# Refining a nanobody against a phage tail protein

The starting design is a nanobody of 122 residues, directed at a phage tail protein or possibly one domain of it. It does not sit on the target in any reliably predicted way. Every structure and binding effect described here comes from prediction rather than measurement.

Target sequence: MKLRDKILNVQDIRAEKLEVPEWGVEVLVKALKGSQRAELLQNNINAKTGEMNLKTLYTELVIASTCDPETQEPVFASSDRDTLAEKSGAVLERIAQLAMRLSGLTQNAVDGMAKN

Starting nanobody: QVQLVESGGGVVQAGGSLRLSCAASGSNIRINEWAWYRQAPGNVRRLVAAISSGTGVTNYEDSVRGRFTISRDNAENTVSLQMNSLKPEDTAIYYCNVFILILAREVFKLSWGQGTQVTVSS

The predicted pose of the binder on its target:
Amino acid sequence: MKLRDKILNVQDIRAEKLEVPEWGVEVLVKALKGSQRAELLQNNINAKTGEMNLKTLYTELVIASTCDPETQEPVFASSDRDTLAEKSGAVLERIAQLAMRLSGLTQNAVDGMAKN
Amino acid sequence: QVQLVESGGGVVQAGGSLRLSCAASGSNIRINEWAWYRQAPGNVRRLVAAISSGTGVTNYEDSVRGRFTISRDNAENTVSLQMNSLKPEDTAIYYCNVFILILAREVFKLSWGQGTQVTVSS
């Protein structure tokens, strides 16, 4: 790959491949850009409580972050939300936690969580 | 509930500095992540900087990296944003944000401040 092509192919966007044996595939998980993060959180939060169900958050992260490792294009669209929500919670969580780590949201999804 | 109060906004000339501050008022909740977002007129709200409460790991938007510094004080439940070398394109309403995972109820909680205006004049 020529240097020009490497630079232009978004090498400043954090991404990591992830095997998903349950689905028989490998995916590319990309960090969310700041605008994606803001939109995702605002559009899915309960306006009265300020809360989002964990499963809902994980599903939205999967949609926003999961890409084809060869094309680097998103695999899922918003229309896939209901179908994805029926997939294994453990798989959705694994992808979502990687997306959060790459995006700088948390270093560890369980680190020091406070009880309320 | 978590209440967030921002301060430190204002009008400053290009090249100047401002320090934003945000306090979690009346909160007894352990905050997982602090963030600053900004919204310029006609634009969507965008992340500026975030800091993990537990680890102190930071994340910055590329356009502010090297100029802005986010820091937190867990004992006082505050976050700050030191903004140096300000440019007219930094003009926006700046919002404090907290991200809280409540495992017992299986929810994520977000709380937003009311926003503080930063205006950078040429």
């Amino acid at each position: 790959m020529k240097l020009r092509d490497k630079i232009l192919n978004v090498q400043d966007i954090r991404a990591e491949k992830l095997e998903v044996p349950e689905w028989g595939v490998e995916v590319l998980v990309k960090a969310l850009k700041g605008s994606q993060r803001a939109e995702l959180l605002q559009n899915n939060i309960n306006a009265k409580t300020g809360e989002m169900n964990l499963k809902t958050l994980y599903t939205e992260l999967v949609i926003a972050s999961t890409c084809d490792p060869e094309t680097q294009e998103p695999v899922f669209a918003s229309s896939d939300r209901d179908t994805l929500a029926e997939k294994s919670g453990a798989v959705l969580e694994r992808i979502a936690q990687l997306a959060m780590r790459l995006s700088g949201l948390t270093q560890n999804a369980v680190d020091g969580m406070a009880k309320n | 509930q978590v209440q967030l109060v921002e301060s430190g906004g204002g009008v400053v000339q290009a090249g100047g500095s401002l320090r934003l501050s945000c306090a979690a008022s009346g909160s007894n909740i352990r905050i997982n992540e602090w963030a600053w977002y900004r919204q310029a007129p006609g634009n969507v709200r965008r992340l500026v900087a975030a800091i993990s409460s537990g680890t102190g790991v930071t994340n910055y938007e590329d356009s502010v990296r090297g100029r802005f510094t986010i820091s937190r004080d867990n004992a006082e439940n505050t976050v700050s944003l030191q903004m140096n070398s300000l440019k007219p394109e930094d003009t926006a309403i700046y919002y404090c944000n907290v991200f809280i995972l409540i495992l017992a109820r299986e929810v994520f909680k977000l709380s937003w401040g009311q926003g503080t205006q930063v205006t950078v004049s040429s």

Numbering runs sequentially along each chain. Substitutions are always in the binder, whose variable loops are CDR1, CDR2 and CDR3. Each trial is made from, and compared with, the best design so far, called the reference.

## Trial 1

With arginine 30 to serine and glutamate 33 to methionine in CDR1, plus isoleucine 100 to leucine and isoleucine 102 to asparagine in CDR3, predicted association deteriorates. Neither design has a dependable pose, so contacts cannot explain why. The starting design remains the reference.

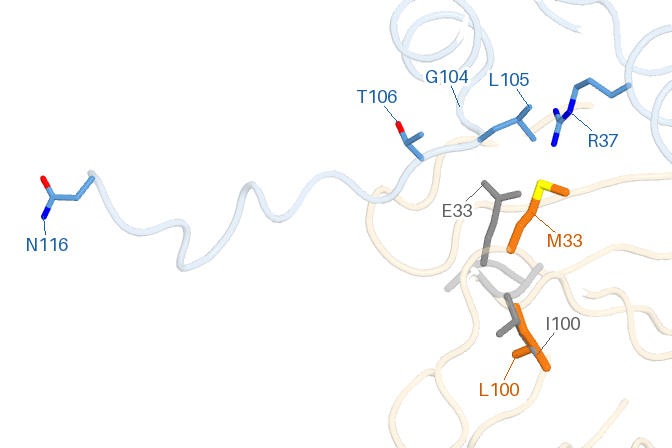
Glutamate 33 to methionine and isoleucine 100 to leucine, with old side chains gray, new ones orange and target residues, including Arg37 and Leu105, blue. Only one of the repeated predictions is pictured each time, with dashes for its possible hydrogen bonds; only those that persist from model to model count as bonds in the text.

## Trial 2

The substitution under evaluation is asparagine 32 to leucine in CDR1, and the result is a tighter predicted binder. A pose emerges, with Leu32 brushing target Leu105, Thr106 and Ala109. Leucine plausibly suits this partly nonpolar patch better than an amide does, though contact is light. This design becomes the reference.

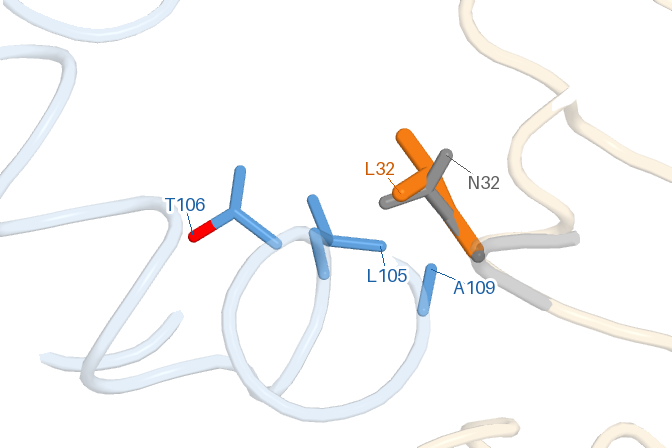
Asparagine 32 to leucine beside target Leu105, Thr106 and Ala109, with the old binder overlaid on the new pose.

## Trial 3

Given isoleucine 31 to tryptophan and leucine 32 to tryptophan (CDR1), valine 57 to tryptophan (CDR2) and phenylalanine 108 to lysine (CDR3), predicted binding drops sharply. The pose becomes uncertain. Phe108 rests against target Leu54 and Leu57, an unpromising site for a charge, but the bulky tryptophans may also contribute.

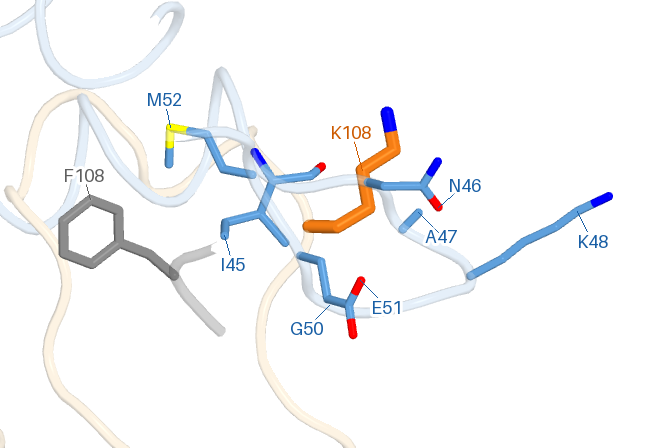
Phenylalanine 108 to lysine, overlaid on the earlier pose near target Ile45, Glu51 and Met52.

## Trial 4

With isoleucine 29 to valine and leucine 32 to valine in CDR1, and lysine 109 to serine in CDR3, modelled association weakens. No clear pose survives. Ile29 has no lasting contact, but shorter side chains may lose Leu32's reach toward target Leu105 and Lys109's packing against target Gly50 and Glu51.

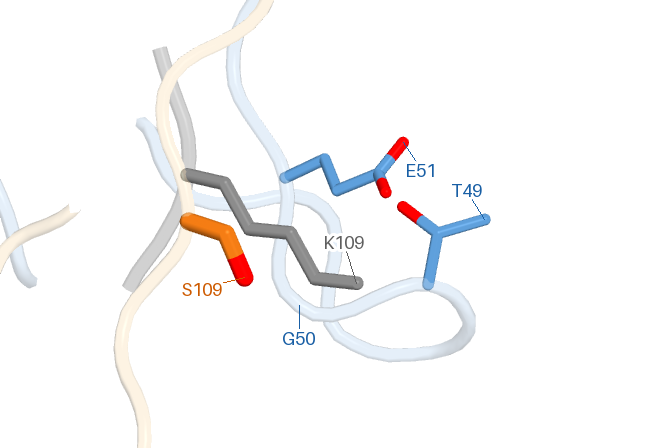
Lysine 109 to serine beside target Thr49, Gly50 and Glu51.

## Trial 5

Here the substitution is phenylalanine 108 to leucine in CDR3, and the binder is predicted to be about as tight as the reference. Leucine keeps the backbone hydrogen bond to target Met52 and the packing against target Leu54 and Leu57, so either hydrophobic side chain appears to serve. Binder Lys109 gains a hydrogen bond to target Thr49's backbone, while binder Leu110 leaves target Leu41 and Ile45. The reference stands.

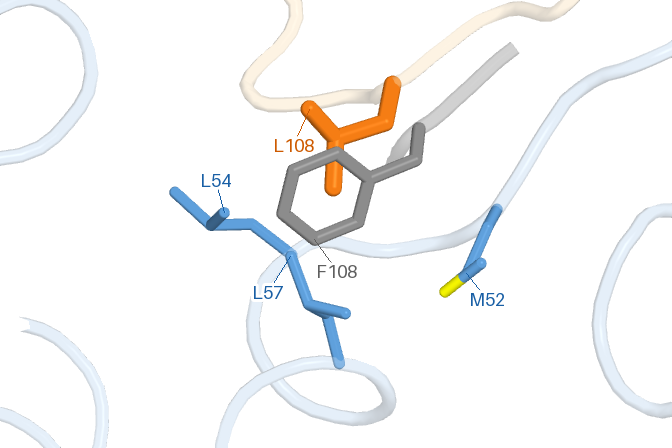
Phenylalanine 108 to leucine beside target Met52, Leu54 and Leu57, with the old binder overlaid on the new pose.

## Trial 6

Given leucine 32 to arginine (CDR1), valine 57 to isoleucine (CDR2) and phenylalanine 108 to glutamate (CDR3), computed binding falls steeply. The binder can no longer be placed reliably. Val57 only grazes target Arg14, so the likelier cause is charge at positions 32 and 108, which both face target leucines.

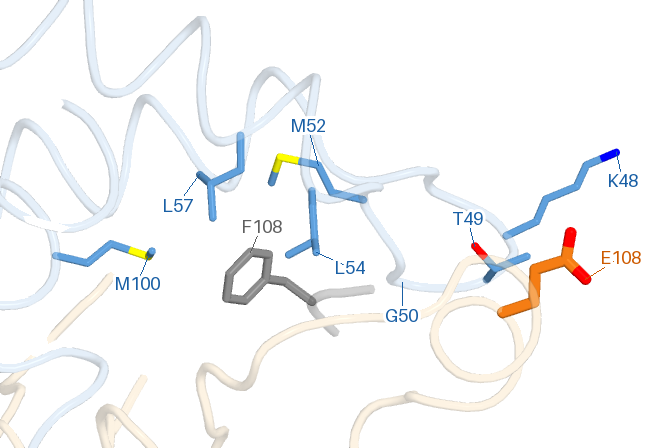
Phenylalanine 108 to glutamate, overlaid on the earlier pose near target Met52, Leu54 and Leu57.

## Trial 7

With arginine 30 to histidine (CDR1), serine 53 to glycine and threonine 55 to aspartate (CDR2), and leucine 101 to proline (CDR3), predicted association deteriorates greatly. The pose is lost, although the original residues touch the target only lightly. Proline may distort CDR3, but contacts do not identify a cause.

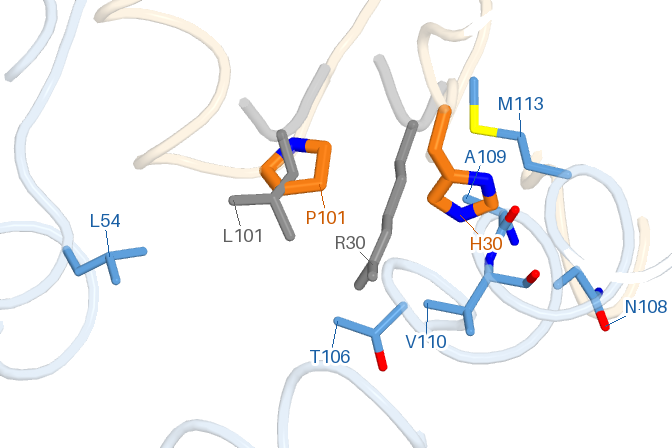
Arginine 30 to histidine and leucine 101 to proline, overlaid on the earlier pose near target Leu54, Ala109 and Met113.

## Trial 8

This trial combines glutamate 33 to aspartate in CDR1 with phenylalanine 99 to tryptophan, glutamate 106 to threonine and lysine 109 to histidine in CDR3, giving a much looser predicted binder. No settled pose remains. Shortening Glu33 could strain its salt bridge with target Arg37, and tryptophan could crowd Phe99's site against target Leu41 and Leu105. The other substitutions disturb residues lying against target Leu54 and Glu51.

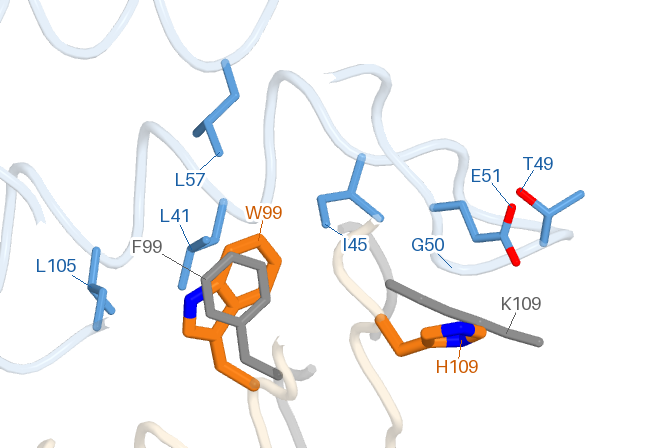
Phenylalanine 99 to tryptophan and lysine 109 to histidine near target Leu41, Leu105 and Glu51.

## Trial 9

Given glutamate 33 to methionine (CDR1), threonine 55 to aspartate (CDR2), and phenylalanine 108 to leucine and leucine 110 to arginine (CDR3), predicted binding rises greatly. All are carried into the new reference.

The pose shifts. Met33 packs against target Arg37 and Ala38, giving up the salt bridge to Arg37. Asp55 takes over that bridge and forms a backbone hydrogen bond with target Gly104, which threonine only grazed. Binder Gly54 also bonds to Gly104.

In CDR3, Leu108 lies against target Leu41 and Leu57. Arg110 trades leucine's hydrophobic contacts for a hydrogen bond to target Gln42, keeping its backbone bond to target Gly50. Firmer anchoring of CDR2 may explain the gain, but no single substitution can be credited.

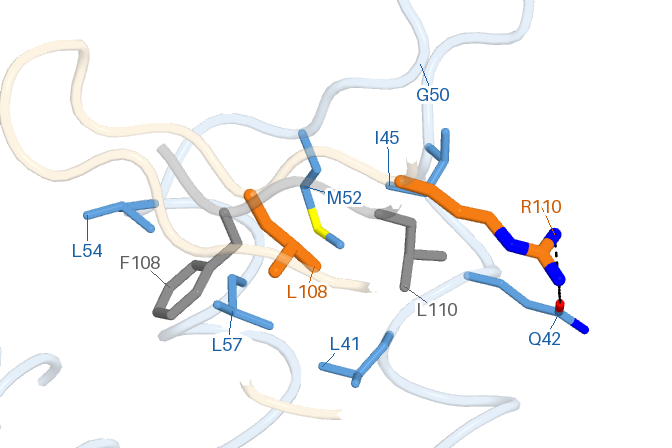
Phenylalanine 108 to leucine and leucine 110 to arginine near target Leu41, Gln42 and Leu57.

## Trial 10

With leucine 108 to phenylalanine in CDR3, modelled association deteriorates sharply. The ring adds packing against target Ile45 and Met52, but binder Arg30, Glu106 and Val107 lose their packing against target Met113, Leu54 and Met52, respectively. Since the reverse swap is neutral in trial 5, the preference here seems to depend on the surrounding residues. Leu108 stays.

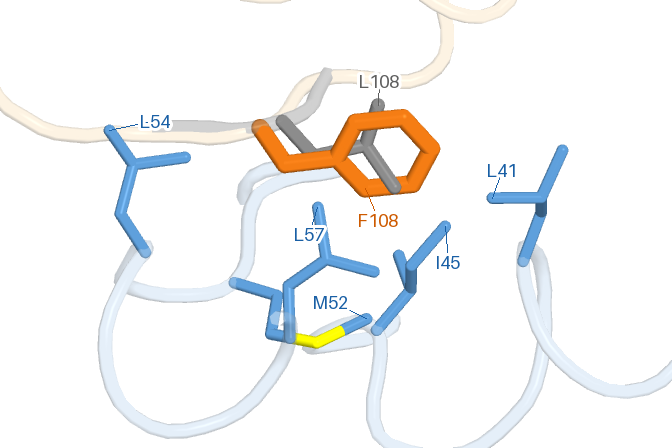
Leucine 108 to phenylalanine among target Leu41, Ile45, Met52 and Leu57.

## Trial 11

The substitutions are serine 53 to histidine, glycine 54 to asparagine and aspartate 55 to tryptophan in CDR2, plus leucine 103 to valine in CDR3, and the predicted binder is far looser. The pose moves. Trp55 finds target Thr106 and Lys115, but the bridge to target Arg37 and the backbone bonds to target Gly104 disappear, and Val103 misses target Met113. New packing apparently cannot replace these anchors.

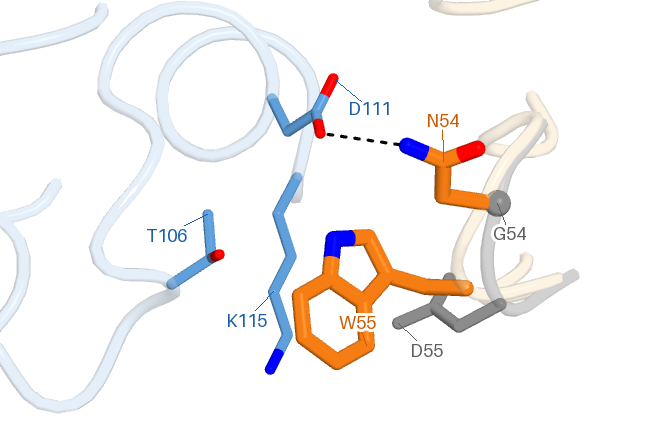
Aspartate 55 to tryptophan and glycine 54 to asparagine near target Thr106, Asp111 and Lys115, with the old binder overlaid on the new pose.

## Trial 12

Given serine 52 to glutamate in CDR2, and phenylalanine 99 to aspartate and leucine 108 to phenylalanine in CDR3, computed binding rises. This design becomes the reference.

Glu52 turns serine's hydrogen bond with target Arg37 into a salt bridge, and Asp55 now pairs with target Arg14. Asp99 only brushes target Leu41, where phenylalanine packed, while Phe108 contacts target Leu41, Ile45, Met52 and Leu57. Binder Leu32 and Leu101 both reach target Met100.

Phe108 alone is costly in trial 10, so its partners evidently matter. Removing the ring at 99 may make room for one at 108, or the added charge pairing may outweigh the cost.

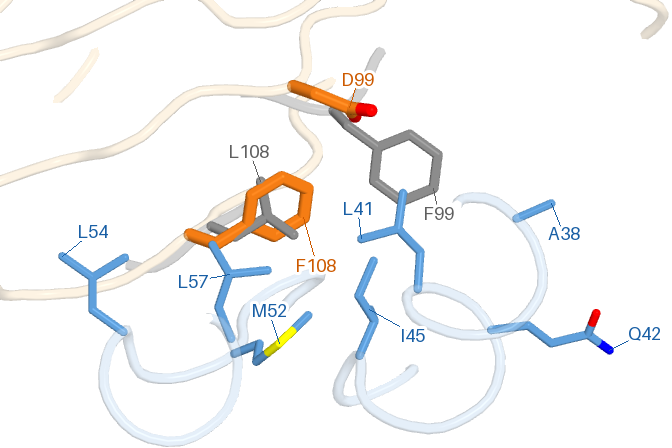
Leucine 108 to phenylalanine and phenylalanine 99 to aspartate near target Leu41, Gln42, Ile45 and Leu57.

## Trial 13

With arginine 30 to asparagine in CDR1, predicted association deteriorates greatly. The pose becomes unreliable, although Arg30 only skims target Thr106, Asp111 and Met113. Attraction to Asp111 might matter, but such faint contacts do not explain so large a loss.

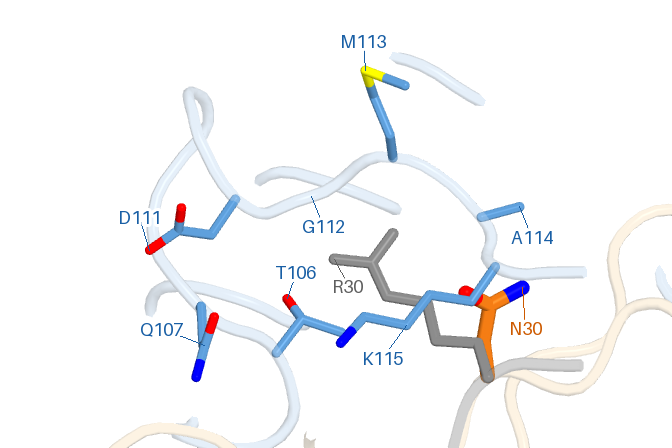
Arginine 30 to asparagine, overlaid on the earlier pose near target Thr106, Asp111 and Met113.

## Trial 14

Under evaluation are leucine 32 to tryptophan (CDR1), glycine 54 to asparagine (CDR2) and phenylalanine 108 to tyrosine (CDR3), and the result is a much looser predicted binder. It has no dependable placement. Tryptophan may crowd target Met100 and Leu105, asparagine may disturb the turn against target Gly104, and tyrosine would bring a hydroxyl into a hydrophobic site.

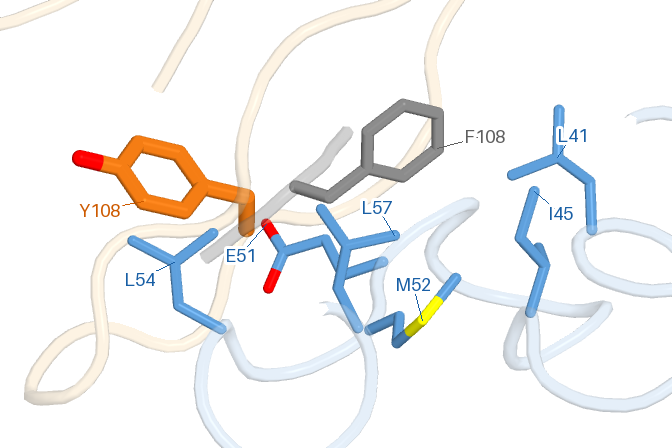
Phenylalanine 108 to tyrosine, overlaid on the earlier pose near target Leu41, Ile45, Met52 and Leu57.

## Trial 15

Given isoleucine 29 to glutamate and leucine 32 to arginine in CDR1, and leucine 101 to isoleucine in CDR3, modelled binding drops steeply. The pose is unresolved. Both leucines lie against target Met100, and adding charge or changing branching could spoil that fit. Ile29 has no persistent target contact.

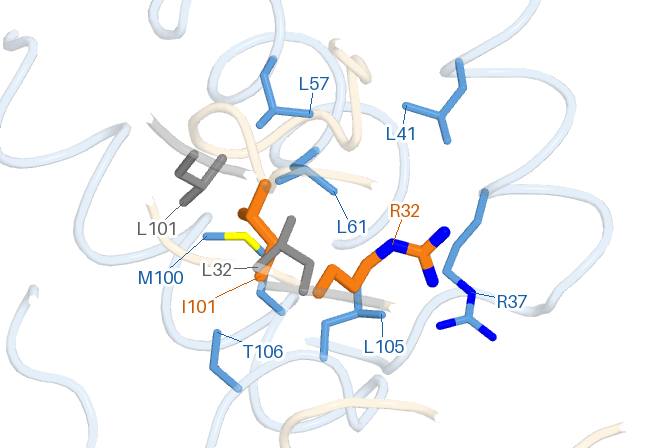
Leucine 32 to arginine and leucine 101 to isoleucine, overlaid on the earlier pose near target Met100 and Leu105.

## Trial 16

With arginine 30 to asparagine (CDR1), glutamate 52 to phenylalanine (CDR2) and arginine 105 to lysine (CDR3), predicted association weakens greatly. Phe52 packs against target Arg37 and Leu105 but cannot form a salt bridge, and binder Asp55 switches from target Arg14 to Arg37. Lys105 preserves the bridge to target Glu51. Asn30 is already costly alone, so the effect of losing Glu52 is uncertain.

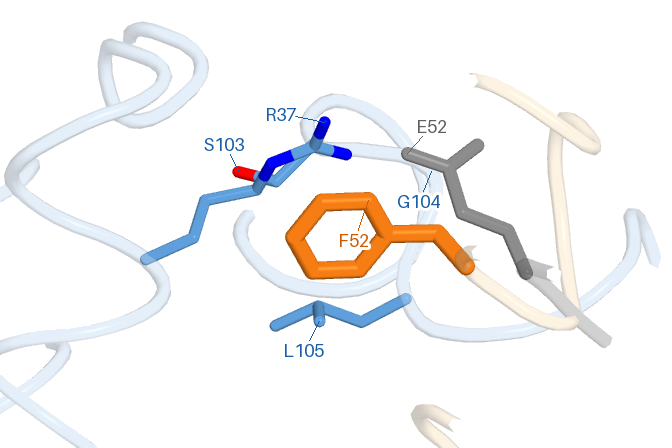
Glutamate 52 to phenylalanine beside target Arg37, Gly104 and Leu105.

## Trial 17

This trial takes glycine 26 to asparagine in CDR1, with glycine 54 to leucine and aspartate 55 to asparagine in CDR2, and yields a far looser predicted binder. No trustworthy pose remains. Gly26 has no regular target contact, but leucine may obstruct the approach to target Gly104, and Asn55 lacks the charge that pairs with target Arg14.

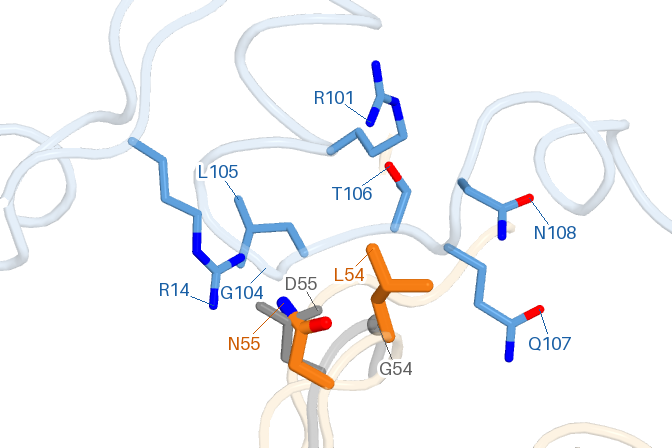
Glycine 54 to leucine and aspartate 55 to asparagine, overlaid on the earlier pose near target Arg14 and Gly104.

## Trial 18

Given glycine 26 to alanine (CDR1), aspartate 55 to asparagine (CDR2), and leucine 101 to isoleucine and lysine 109 to threonine (CDR3), computed binding falls sharply. The pose shifts, and Ile101 meets target Leu54 instead of Met100. Asn55 still holds target Gly104, and Thr109 bonds to target Gly50's backbone, but the salt bridges from these positions to target Arg14 and Glu51 vanish. Those charges plausibly matter.

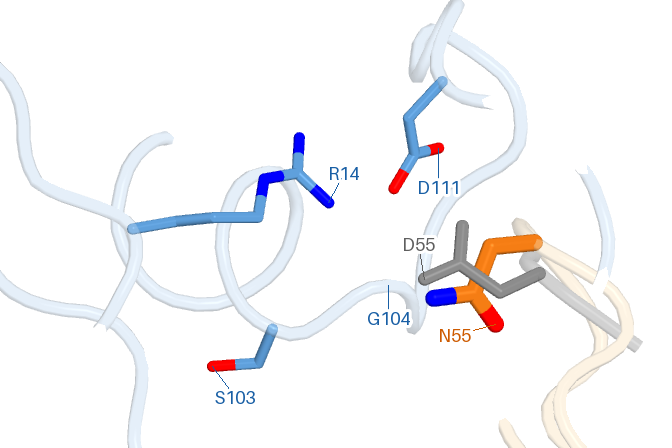
Aspartate 55 to asparagine beside target Arg14, Ser103 and Gly104.

## Trial 19

With asparagine 28 to aspartate in CDR1, and leucine 101 to lysine and lysine 109 to tyrosine in CDR3, predicted association deteriorates greatly. The pose becomes indeterminate. Asn28 has no steady partner, so the likelier causes are a charge beside target Met100 and the loss of Lys109's bridge to target Glu51.

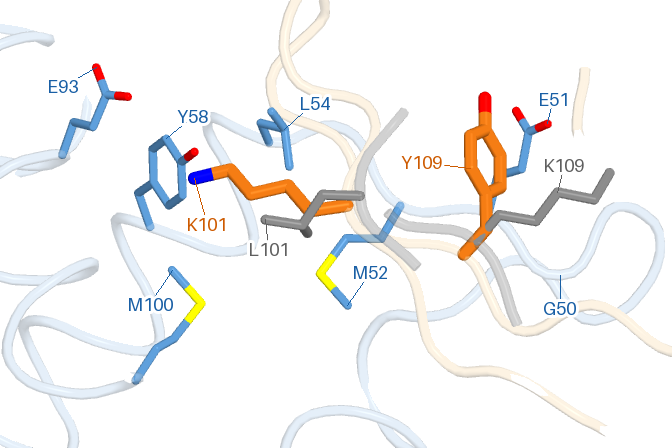
Lysine 109 to tyrosine and leucine 101 to lysine, overlaid on the earlier pose near target Glu51 and Met100.

## The resulting design

The best design comes from trial 12. It has a confidently modelled interface and is predicted to bind far better than the start. It carries the substitutions Leu32, Met33, Glu52, Asp55, Asp99 and Arg110, with position 108 back to phenylalanine.

Final nanobody: QVQLVESGGGVVQAGGSLRLSCAASGSNIRILMWAWYRQAPGNVRRLVAAIESGDGVTNYEDSVRGRFTISRDNAENTVSLQMNSLKPEDTAIYYCNVDILILAREVFKRSWGQGTQVTVSS

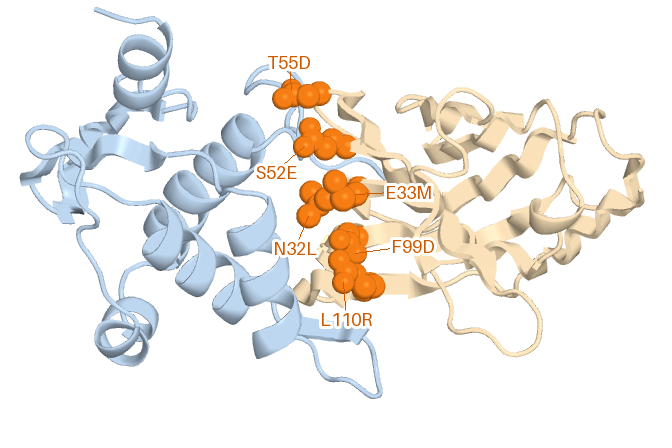
The final complex, with the target pale blue, the binder pale orange and side chains that differ from the start as orange spheres.

## What this target wants from a binder

The predictions favor a hydrophobic center flanked by complementary charges. Binder position 108 suits phenylalanine or leucine, depending on its neighbors, against the patch formed by target Leu41, Ile45, Met52 and Leu57. Leucines at binder positions 32 and 101 cover target Met100, with Leu32 also reaching target Leu105.

In CDR2, the favored arrangement has acidic residues at 52 and 55 for target Arg37 and Arg14, and glycine at 54 beside target Gly104. In CDR3, basic residues at 105 and 109 pair with target Glu51, while the backbones of 106, 108 and 110 bond to target Leu54, Met52 and Gly50. Arg30 is worth keeping despite its light contacts.

The predictions disfavor designs with charge at 32, 101 or 108, added bulk at 32 or 54, or neutral replacements for the salt-bridging residues. Most of that evidence comes from combined substitutions, so it is firmer for the overall pattern than for any one position.